Scientist: The surface this nanobody covers is a mostly helical face of a type II toxin-antitoxin system RelE/ParE family toxin from an unclassified Flavobacterium, where tyrosines and aliphatic side chains lie among charged ones.

The target sequence is: MKIKFSKIAQLEYEEIIYYLYDNFGKEKATKFSDLLKQNLKQVKQFPESFSFFQNTDKRKFMVNPYITVIYYVNKDLECVEILNFWFNRSNPEVLLQHL

The starting nanobody sequence is: QVQLVESGGGLVQAGGSLRLSCAASGRTSSNQAMGWFRQAQGKEREFVATITLIFGSTYYTNSVKGRFTISRDDATNTVYLQMNSLKPEDTAIYYCAARDISSRRDPRDEDAYDYWGQGTQVTVSS

Here is the predicted structure of the unmutated complex.
């Protein structure tokens, strides 16, 4: 299947990368990018292998302990739609301080 | 470092086609986009096309829209520029460029790109 990012997900990815780069350096930001690429390869091959997000038709996977990706399998378009990046903490402002 | 090697340039008649390739090697994991710029004799280097490596989004300068297509092969870290319906005004040295994860500049600006190839000549005869 093809992979497509929503515009919101693209902005969230860039915000995460900039935050990681600014606070933890290039290698940390690169590691996140690499982990995401590995997850995307698995989702492309096995799009329905990950659990559902809450009580929705959307699915999820974790990039690391702090960040979850929400996606939708669009069978009509034969693509995986990456919808959002979600922070795994109950207080996103506290998590952003630690990222 | 990232090393970029262009290939596929040459001489072609107007209306013809060429496919440029750019192979990336070295520490490519931090690259977020790859693109093509061109420089005609006596002119400043200009943006042609770019593709984002995570999202797959493509951007083109207006003069090449509908004629040029940028694509990538993730398995080989290679980006292609398919150039159709070539015109003499497309004659230039074509440079491959890669955008590092640290860049925040507009991907249509050459200043957004940290690594550059040596360039490949494309000549379109009328």

Numbering is sequential along each chain and follows no antibody scheme. How do the two fit together?

Colleague: The structures and every effect on binding are computed predictions, not measurements. In the binder's CDR1, the backbone of S29 hydrogen-bonds to target K37, and Q32 hydrogen-bonds to target Y13 and S33. In CDR2, I54 rests against target F5, Y13 and K37, and F55 against target F5, Q10 and Y13. In CDR3, D100 forms a salt bridge with target K26, I101 nestles among target I17, K26 and A29, and S102 meets target Y21. Binder R104 lies along target Y18 and pairs with target D22.

Scientist: Call the best design so far the parent, with every mutation made on the binder. Is the S30L variant a stronger binder than the parent?

Colleague: No, it is predicted to be far weaker. S30 in CDR1 only grazes target K26 and T30, and with leucine there is no reliable placement of the binder. A larger, nonpolar side chain may fit poorly at this polar spot.

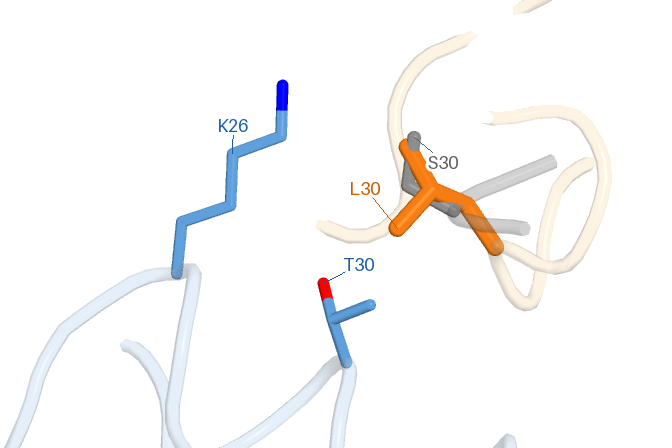
S30L beside target K26 and T30, with the old side chain gray, the new one orange and target residues blue. Each close-up shows one of several predicted models, with close polar atoms joined by dashes; the text goes by what most predictions agree on, which may be fewer bonds.

Scientist: In what direction, if any, would S57G with I101Y move binding?

Colleague: Sharply downward in the prediction. S57 in CDR2 lightly brushes target Q10, while I101 sits against target I17, K26 and A29. The mutant has no dependable bound structure. Tyrosine may be too bulky for the isoleucine's place, though either mutation could be responsible.

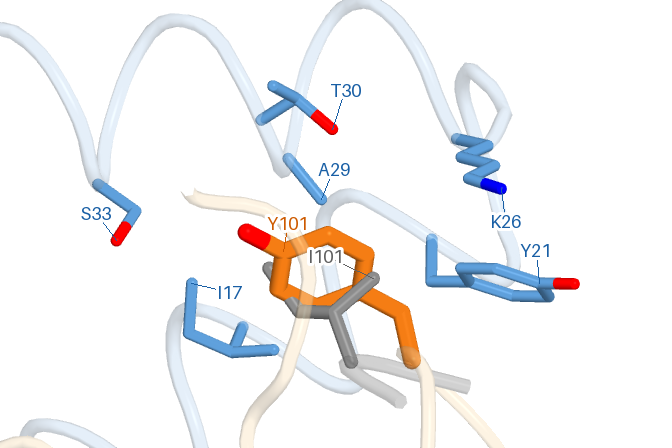
I101Y among target I17, Y21, K26, A29, T30 and S33.

Scientist: Does the variant with S103N and D106S bind more tightly than the parent?

Colleague: Yes, it is predicted to bind far more tightly, and it becomes the parent. In CDR3, position 103 skims target Y18 as either serine or asparagine, and position 106 has no lasting target contact before or after. The pair removes a negative charge, but the contacts do not explain the gain.

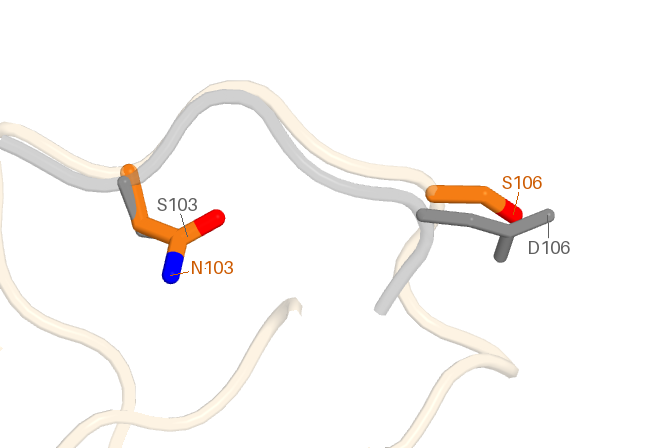
S103N and D106S, with no target residue near enough to draw.

Scientist: Is S57R with Y59P beneficial, detrimental or neutral?

Colleague: Strongly detrimental, as modelled. Both original CDR2 residues just reach target Q10. Arginine gains a hydrogen bond to it, but proline loses touch with the target, and binder I54 comes off target Y13. Proline lacks a backbone amide hydrogen and may distort the strand supporting the loop, although its effect is not isolated.

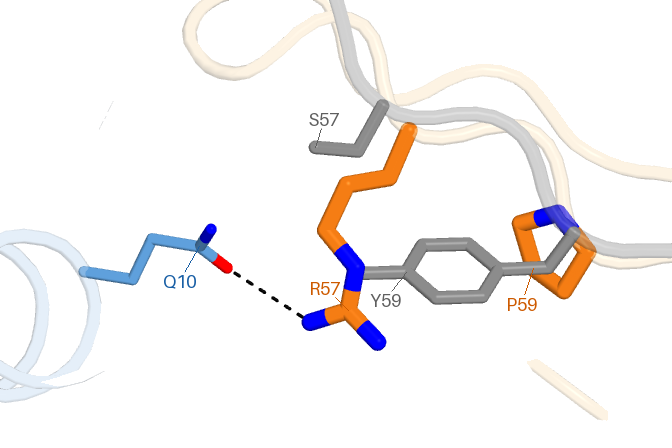
S57R and Y59P near target Q10.

Scientist: How does N31L look for binding?

Colleague: Poor; predicted binding deteriorates. N31 in CDR1 has a glancing contact with target K37, which leucine does not keep. The binder also loses the Q32 hydrogen bond and I54 packing with target Y13, and I101 packing with target K26, suggesting a shift across the interface.

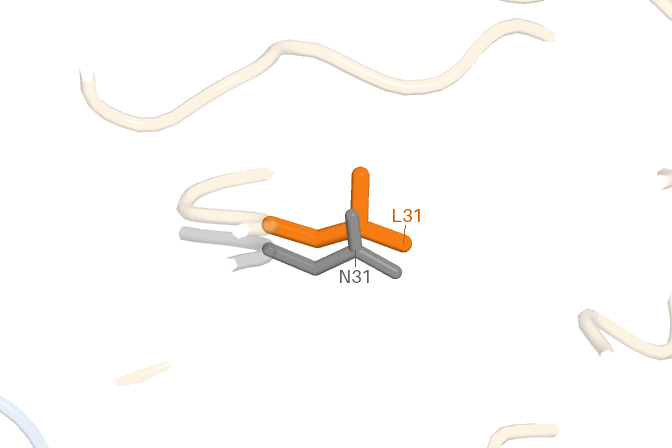
N31L, with no target residue within drawing distance.

Scientist: Is the A112G variant a stronger binder than the parent?

Colleague: No, it is predicted to be about equivalent, so the parent stays. Neither residue at this CDR3 position holds a target contact. The hydrogen bond from binder Q32 to target Y13 disappears, apparently at little cost.

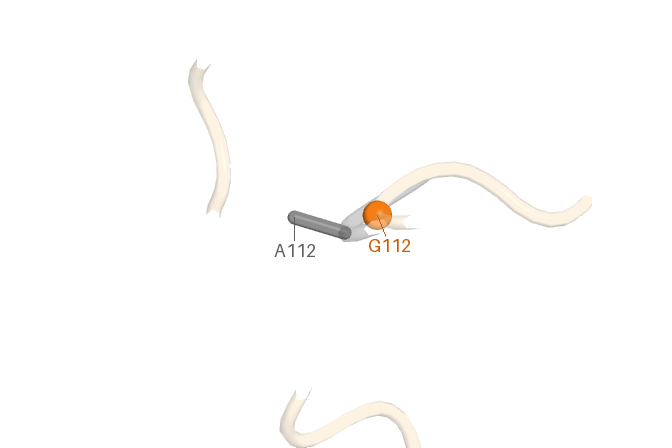
A112G, with no target residue close enough to show.

Scientist: Which way, if any, would S29N with I101V move binding?

Colleague: Steeply downward, by the prediction. Binder S29 in this parent lightly touches target T30, D34 and K37, whereas asparagine settles against T30 and D34 and hydrogen-bonds to the latter. Valine, a carbon shorter than isoleucine, keeps target I17 but loses K26 and A29. That lost packing may outweigh the new CDR1 contacts.

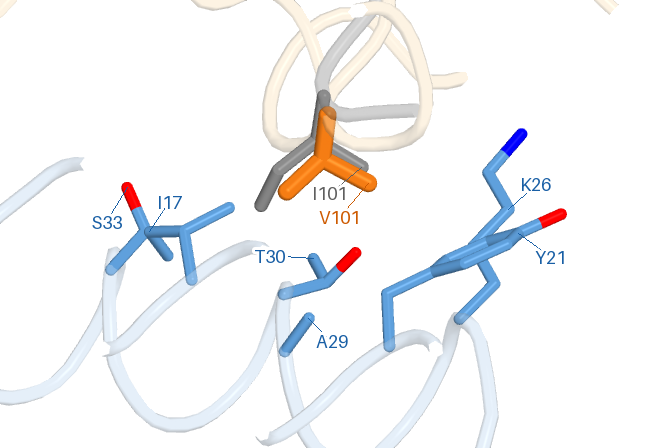
I101V among target I17, Y21, K26, A29, T30 and S33.

Scientist: Does the design with S30D and I54E bind the target more tightly?

Colleague: No, computed binding is much weaker, and no convincing complex emerges. In the parent, S30 skirts target K26 and T30, and I54 leans on target Y13 and K37. Acids might seem to suit those lysines, but burying a carboxylate in place of isoleucine probably carries a heavy cost in shedding water. S30D may contribute too.

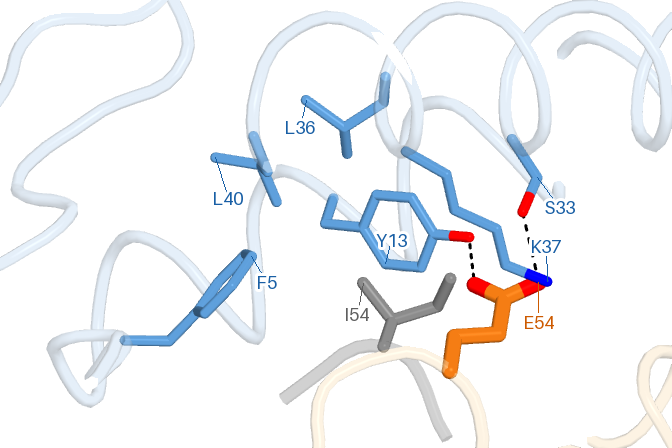
I54E with target F5, Y13, S33, L36, K37 and L40.

Scientist: Which label fits S102F: beneficial, detrimental or neutral?

Colleague: Detrimental, by a large predicted margin. The small serine lies against target Y21, and with phenylalanine the binder's position becomes uncertain. There is probably too little room for another ring between CDR3 and the helix.

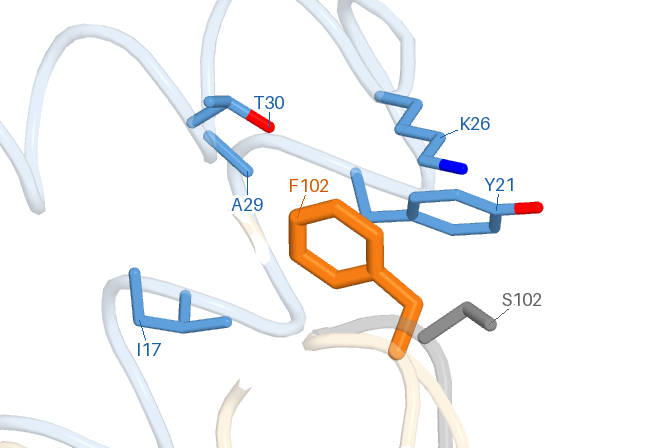
S102F with target I17, Y21, K26, A29 and T30.

Scientist: How does Y59R with D100R look?

Colleague: Very poor; modelled binding falls greatly, with no trustworthy arrangement of the complex. Y59 only brushes target Q10, but D100 makes the salt bridge to target K26. Reversing that charge would put like charges together, a plausible cause that this pair alone cannot establish.

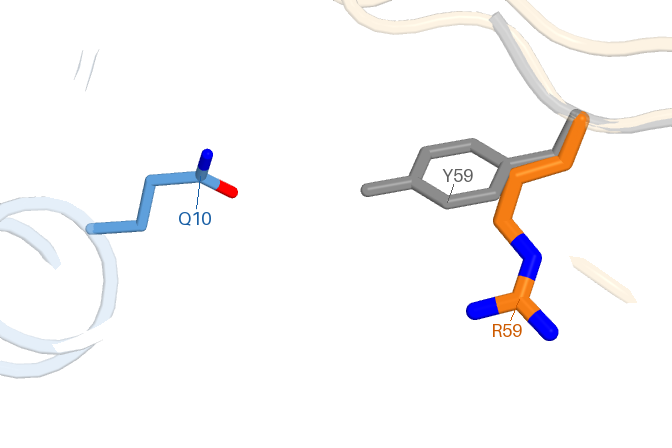
Y59R near target Q10, with the variant laid onto the parent's pose.

Scientist: Is the I101L variant a stronger binder than the parent?

Colleague: No, it is expected to be far weaker. Leucine keeps target I17 and A29 but trades K26 for T30. Since the two side chains are the same size and similarly hydrophobic, the site seems sensitive to where the chain branches.

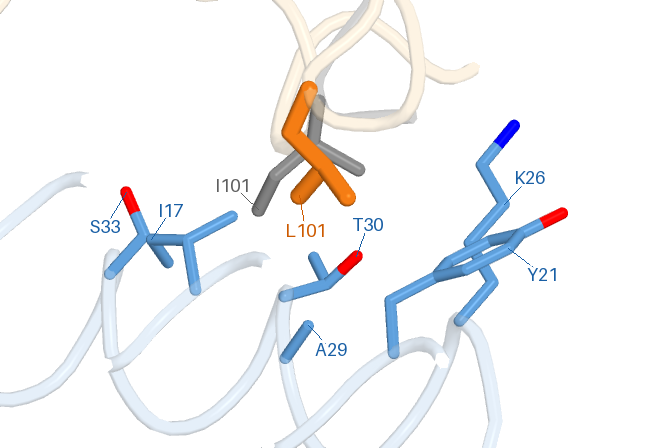
I101L among target I17, Y21, K26, A29, T30 and S33.

Scientist: In what direction, if any, would S29G with S30G move binding?

Colleague: Downward, as computed. Position 29 keeps its faint contacts with target T30, D34 and K37, while position 30 still grazes target T30 but loses K26. Binder Q32 also gives up its bond to target Y13. Adjacent glycines may make CDR1 too flexible.

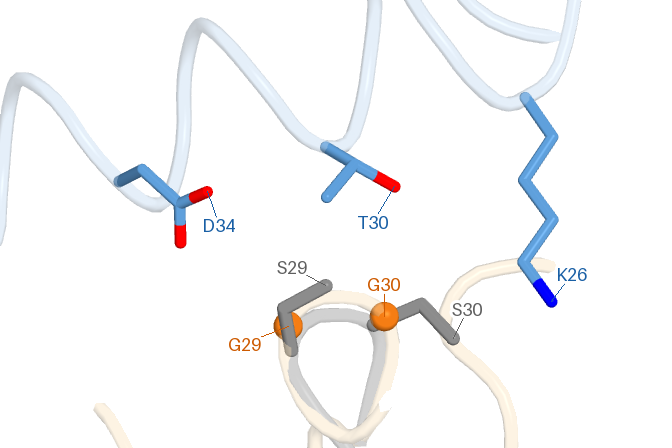
S29G and S30G beside target K26, T30 and D34.

Scientist: Does the variant with Y59L and Y115Q bind more tightly?

Colleague: No, predicted binding is far weaker, and the binder finds no reliable orientation. Y59 only just meets target Q10, as Y115 in CDR3 does target K26. Such light contacts do not explain the loss; the rings may help support the binder's own loops.

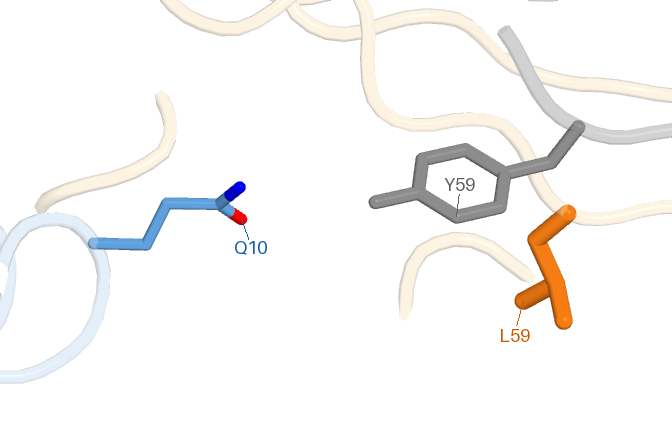
Y59L near target Q10.

Scientist: Would you call F55H beneficial, detrimental or neutral?

Colleague: Heavily detrimental in the prediction. Histidine retains phenylalanine's contacts with target F5 and Q10 but loses Y13. Its smaller, more polar ring seems to cover this aromatic patch less well.

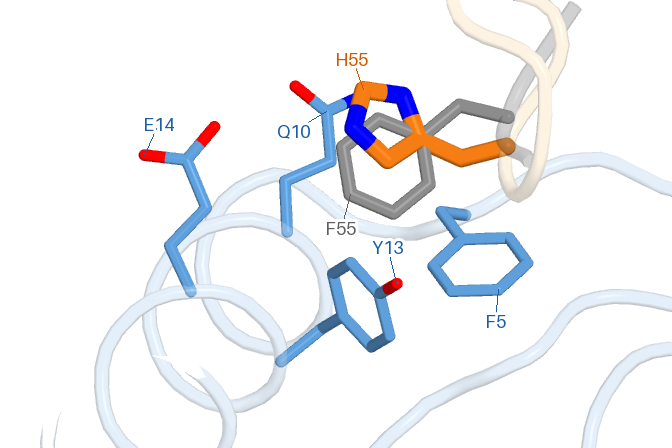
F55H with target F5, Q10, Y13 and E14.

Scientist: How does D100N look for binding?

Colleague: Poor; expected binding drops steeply, leaving no well-defined complex. Asparagine has nearly aspartate's shape but cannot form the salt bridge with target K26. Together with the design carrying D100R, this suggests that the negative charge itself matters.

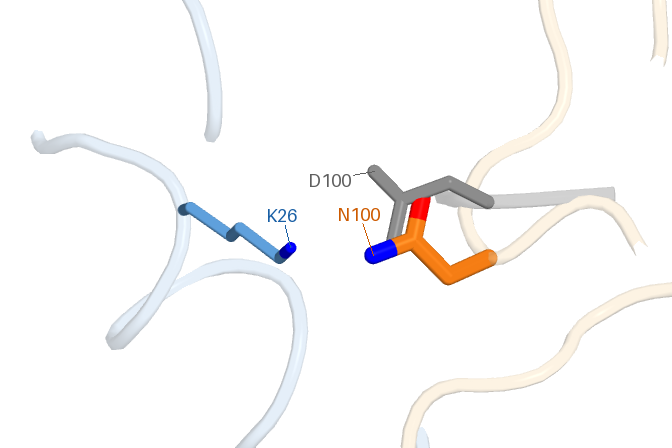
D100N near target K26, with the variant laid onto the parent's pose.

Scientist: Is the design with F55T and I101F a stronger binder?

Colleague: No, it is modelled as much weaker. Threonine still reaches target F5, Q10 and Y13. Phenylalanine at 101 keeps target I17 and A29 but exchanges K26 for S33, and binder Q32 loses its bond to target Y13. Valine and leucine at 101 also let go of target K26, which casts suspicion on I101F without isolating it.

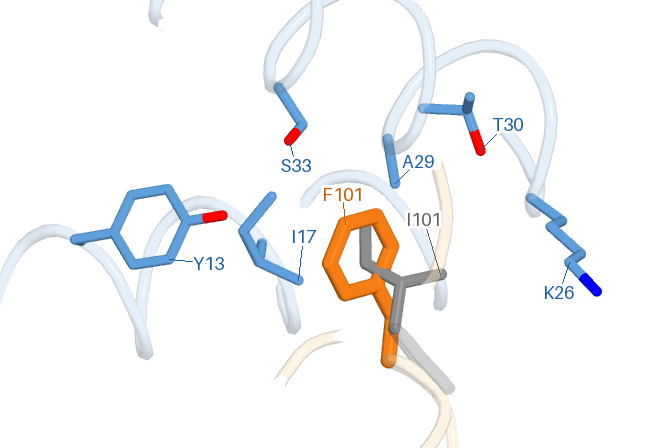
I101F among target Y13, I17, K26, A29, T30 and S33.

Scientist: Which way, if any, would N31L with T52N move binding?

Colleague: Upward in the prediction, and this design becomes the parent. Leucine here keeps the light touch on target K37, position 52 in CDR2 has no stable target contact either way, and binder Q32 loses its bond to target Y13. Because N31L alone sets the same parent back, T52N appears to make the difference, at least alongside leucine. The contacts do not show how.

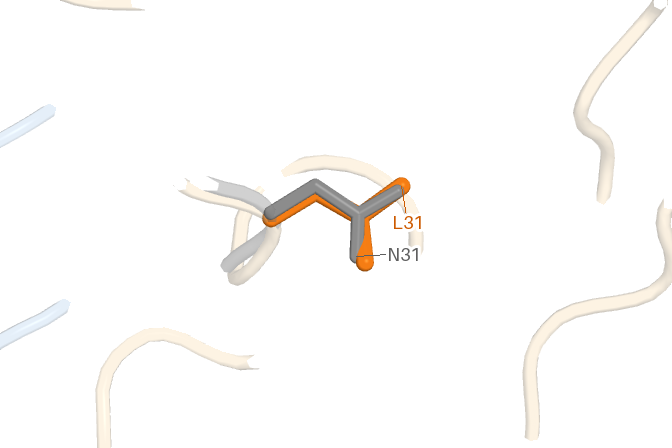
N31L, with no target residue near enough to draw.

Scientist: Does the variant with L31W and F55T bind more tightly than this parent?

Colleague: No, predicted binding is essentially unchanged, and neither mutation is kept. Tryptophan loses the brush with target K37, and threonine holds target F5 and Y13 but not Q10. Meanwhile binder Q32 regains its bond to target Y13, and binder I54 adds packing against target S33 and L36. These gains may compensate, so a ring at 55 seems dispensable in this setting.

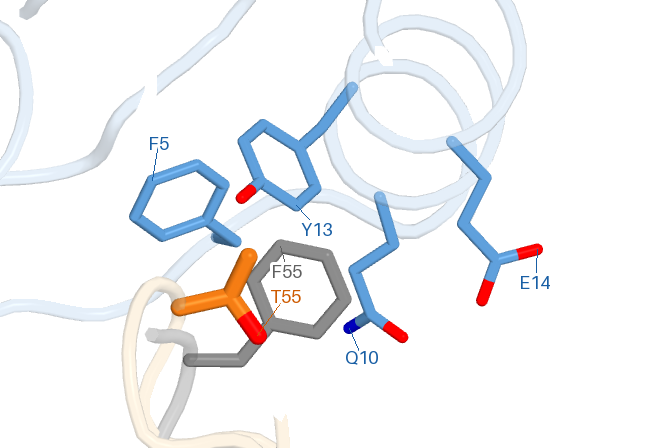
F55T with target F5, Q10, Y13 and E14.

Scientist: Is S102G beneficial, detrimental or neutral?

Colleague: Beneficial, as computed, and it is carried forward. Serine's packing against target Y21 gives way to light contacts with target I17, Y18 and Y21. Hydrogen bonds return from the binder's S29 backbone to target K37, and from Q32 to target Y13 and S33. Removing the side chain may let the binder seat better, consistent with phenylalanine's poor showing here.

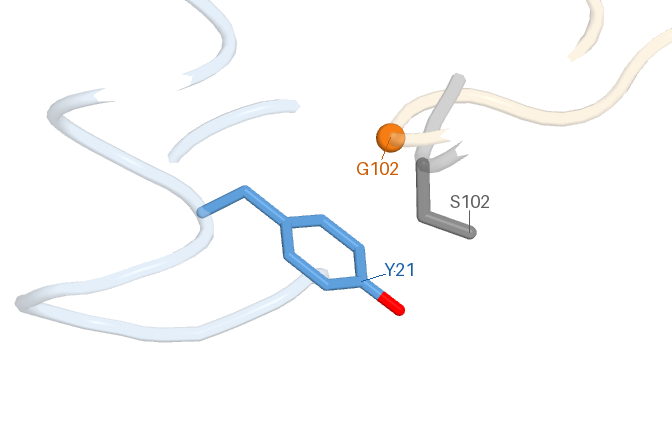
S102G beside target Y21.

Scientist: Which design is best overall?

Colleague: The one carrying N31L, T52N, S102G, S103N and D106S. It is predicted to bind far better than the starting nanobody, with a confidently modelled interface.

Its sequence is: QVQLVESGGGLVQAGGSLRLSCAASGRTSSLQAMGWFRQAQGKEREFVATINLIFGSTYYTNSVKGRFTISRDDATNTVYLQMNSLKPEDTAIYYCAARDIGNRRSPRDEDAYDYWGQGTQVTVSS

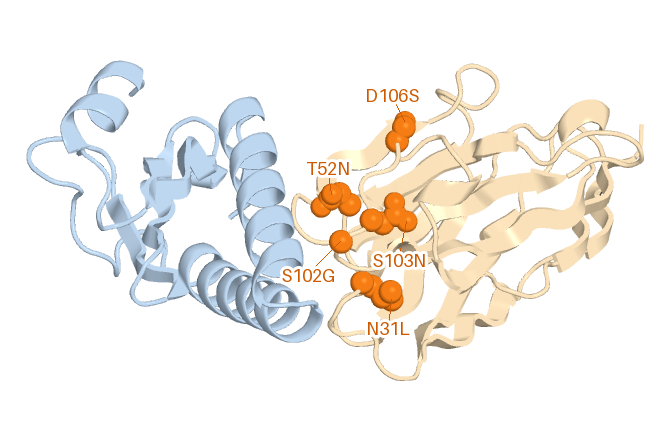
The whole final complex, with the target pale blue, the binder pale orange and side chains that differ from the start as orange spheres.

Scientist: So what does this target want from a binder?

Colleague: The predictions favor closely fitted hydrophobic packing flanked by complementary charges. In CDR3, that means an acid at 100 for target K26 and isoleucine at 101 against target I17, K26 and A29. Position 102 does best small, with glycine preferred. In CDR2, they favor a nonpolar residue at 54 against target Y13 and K37, and a side chain at 55 that reaches target F5 and Y13, as phenylalanine does and threonine can.

Binder R104 keeps its contacts with target Y18 and D22, and Q32 its hydrogen bonds with target Y13 and S33, though neither position is varied and the bond to Y13 seems expendable. Serines at 29 and 30 suit the surface around target K37 and T30. The favored mutations mostly lie at the edge of the interface or away from it, so such positions deserve attention too.

The predictions argue against neutralizing D100, reshaping I101, adding bulk at 30 or 102, and placing histidine at 55. Less certainly, because they come in paired mutations, they also disfavor an acid at 54, glycines at both 29 and 30, and replacing Y59.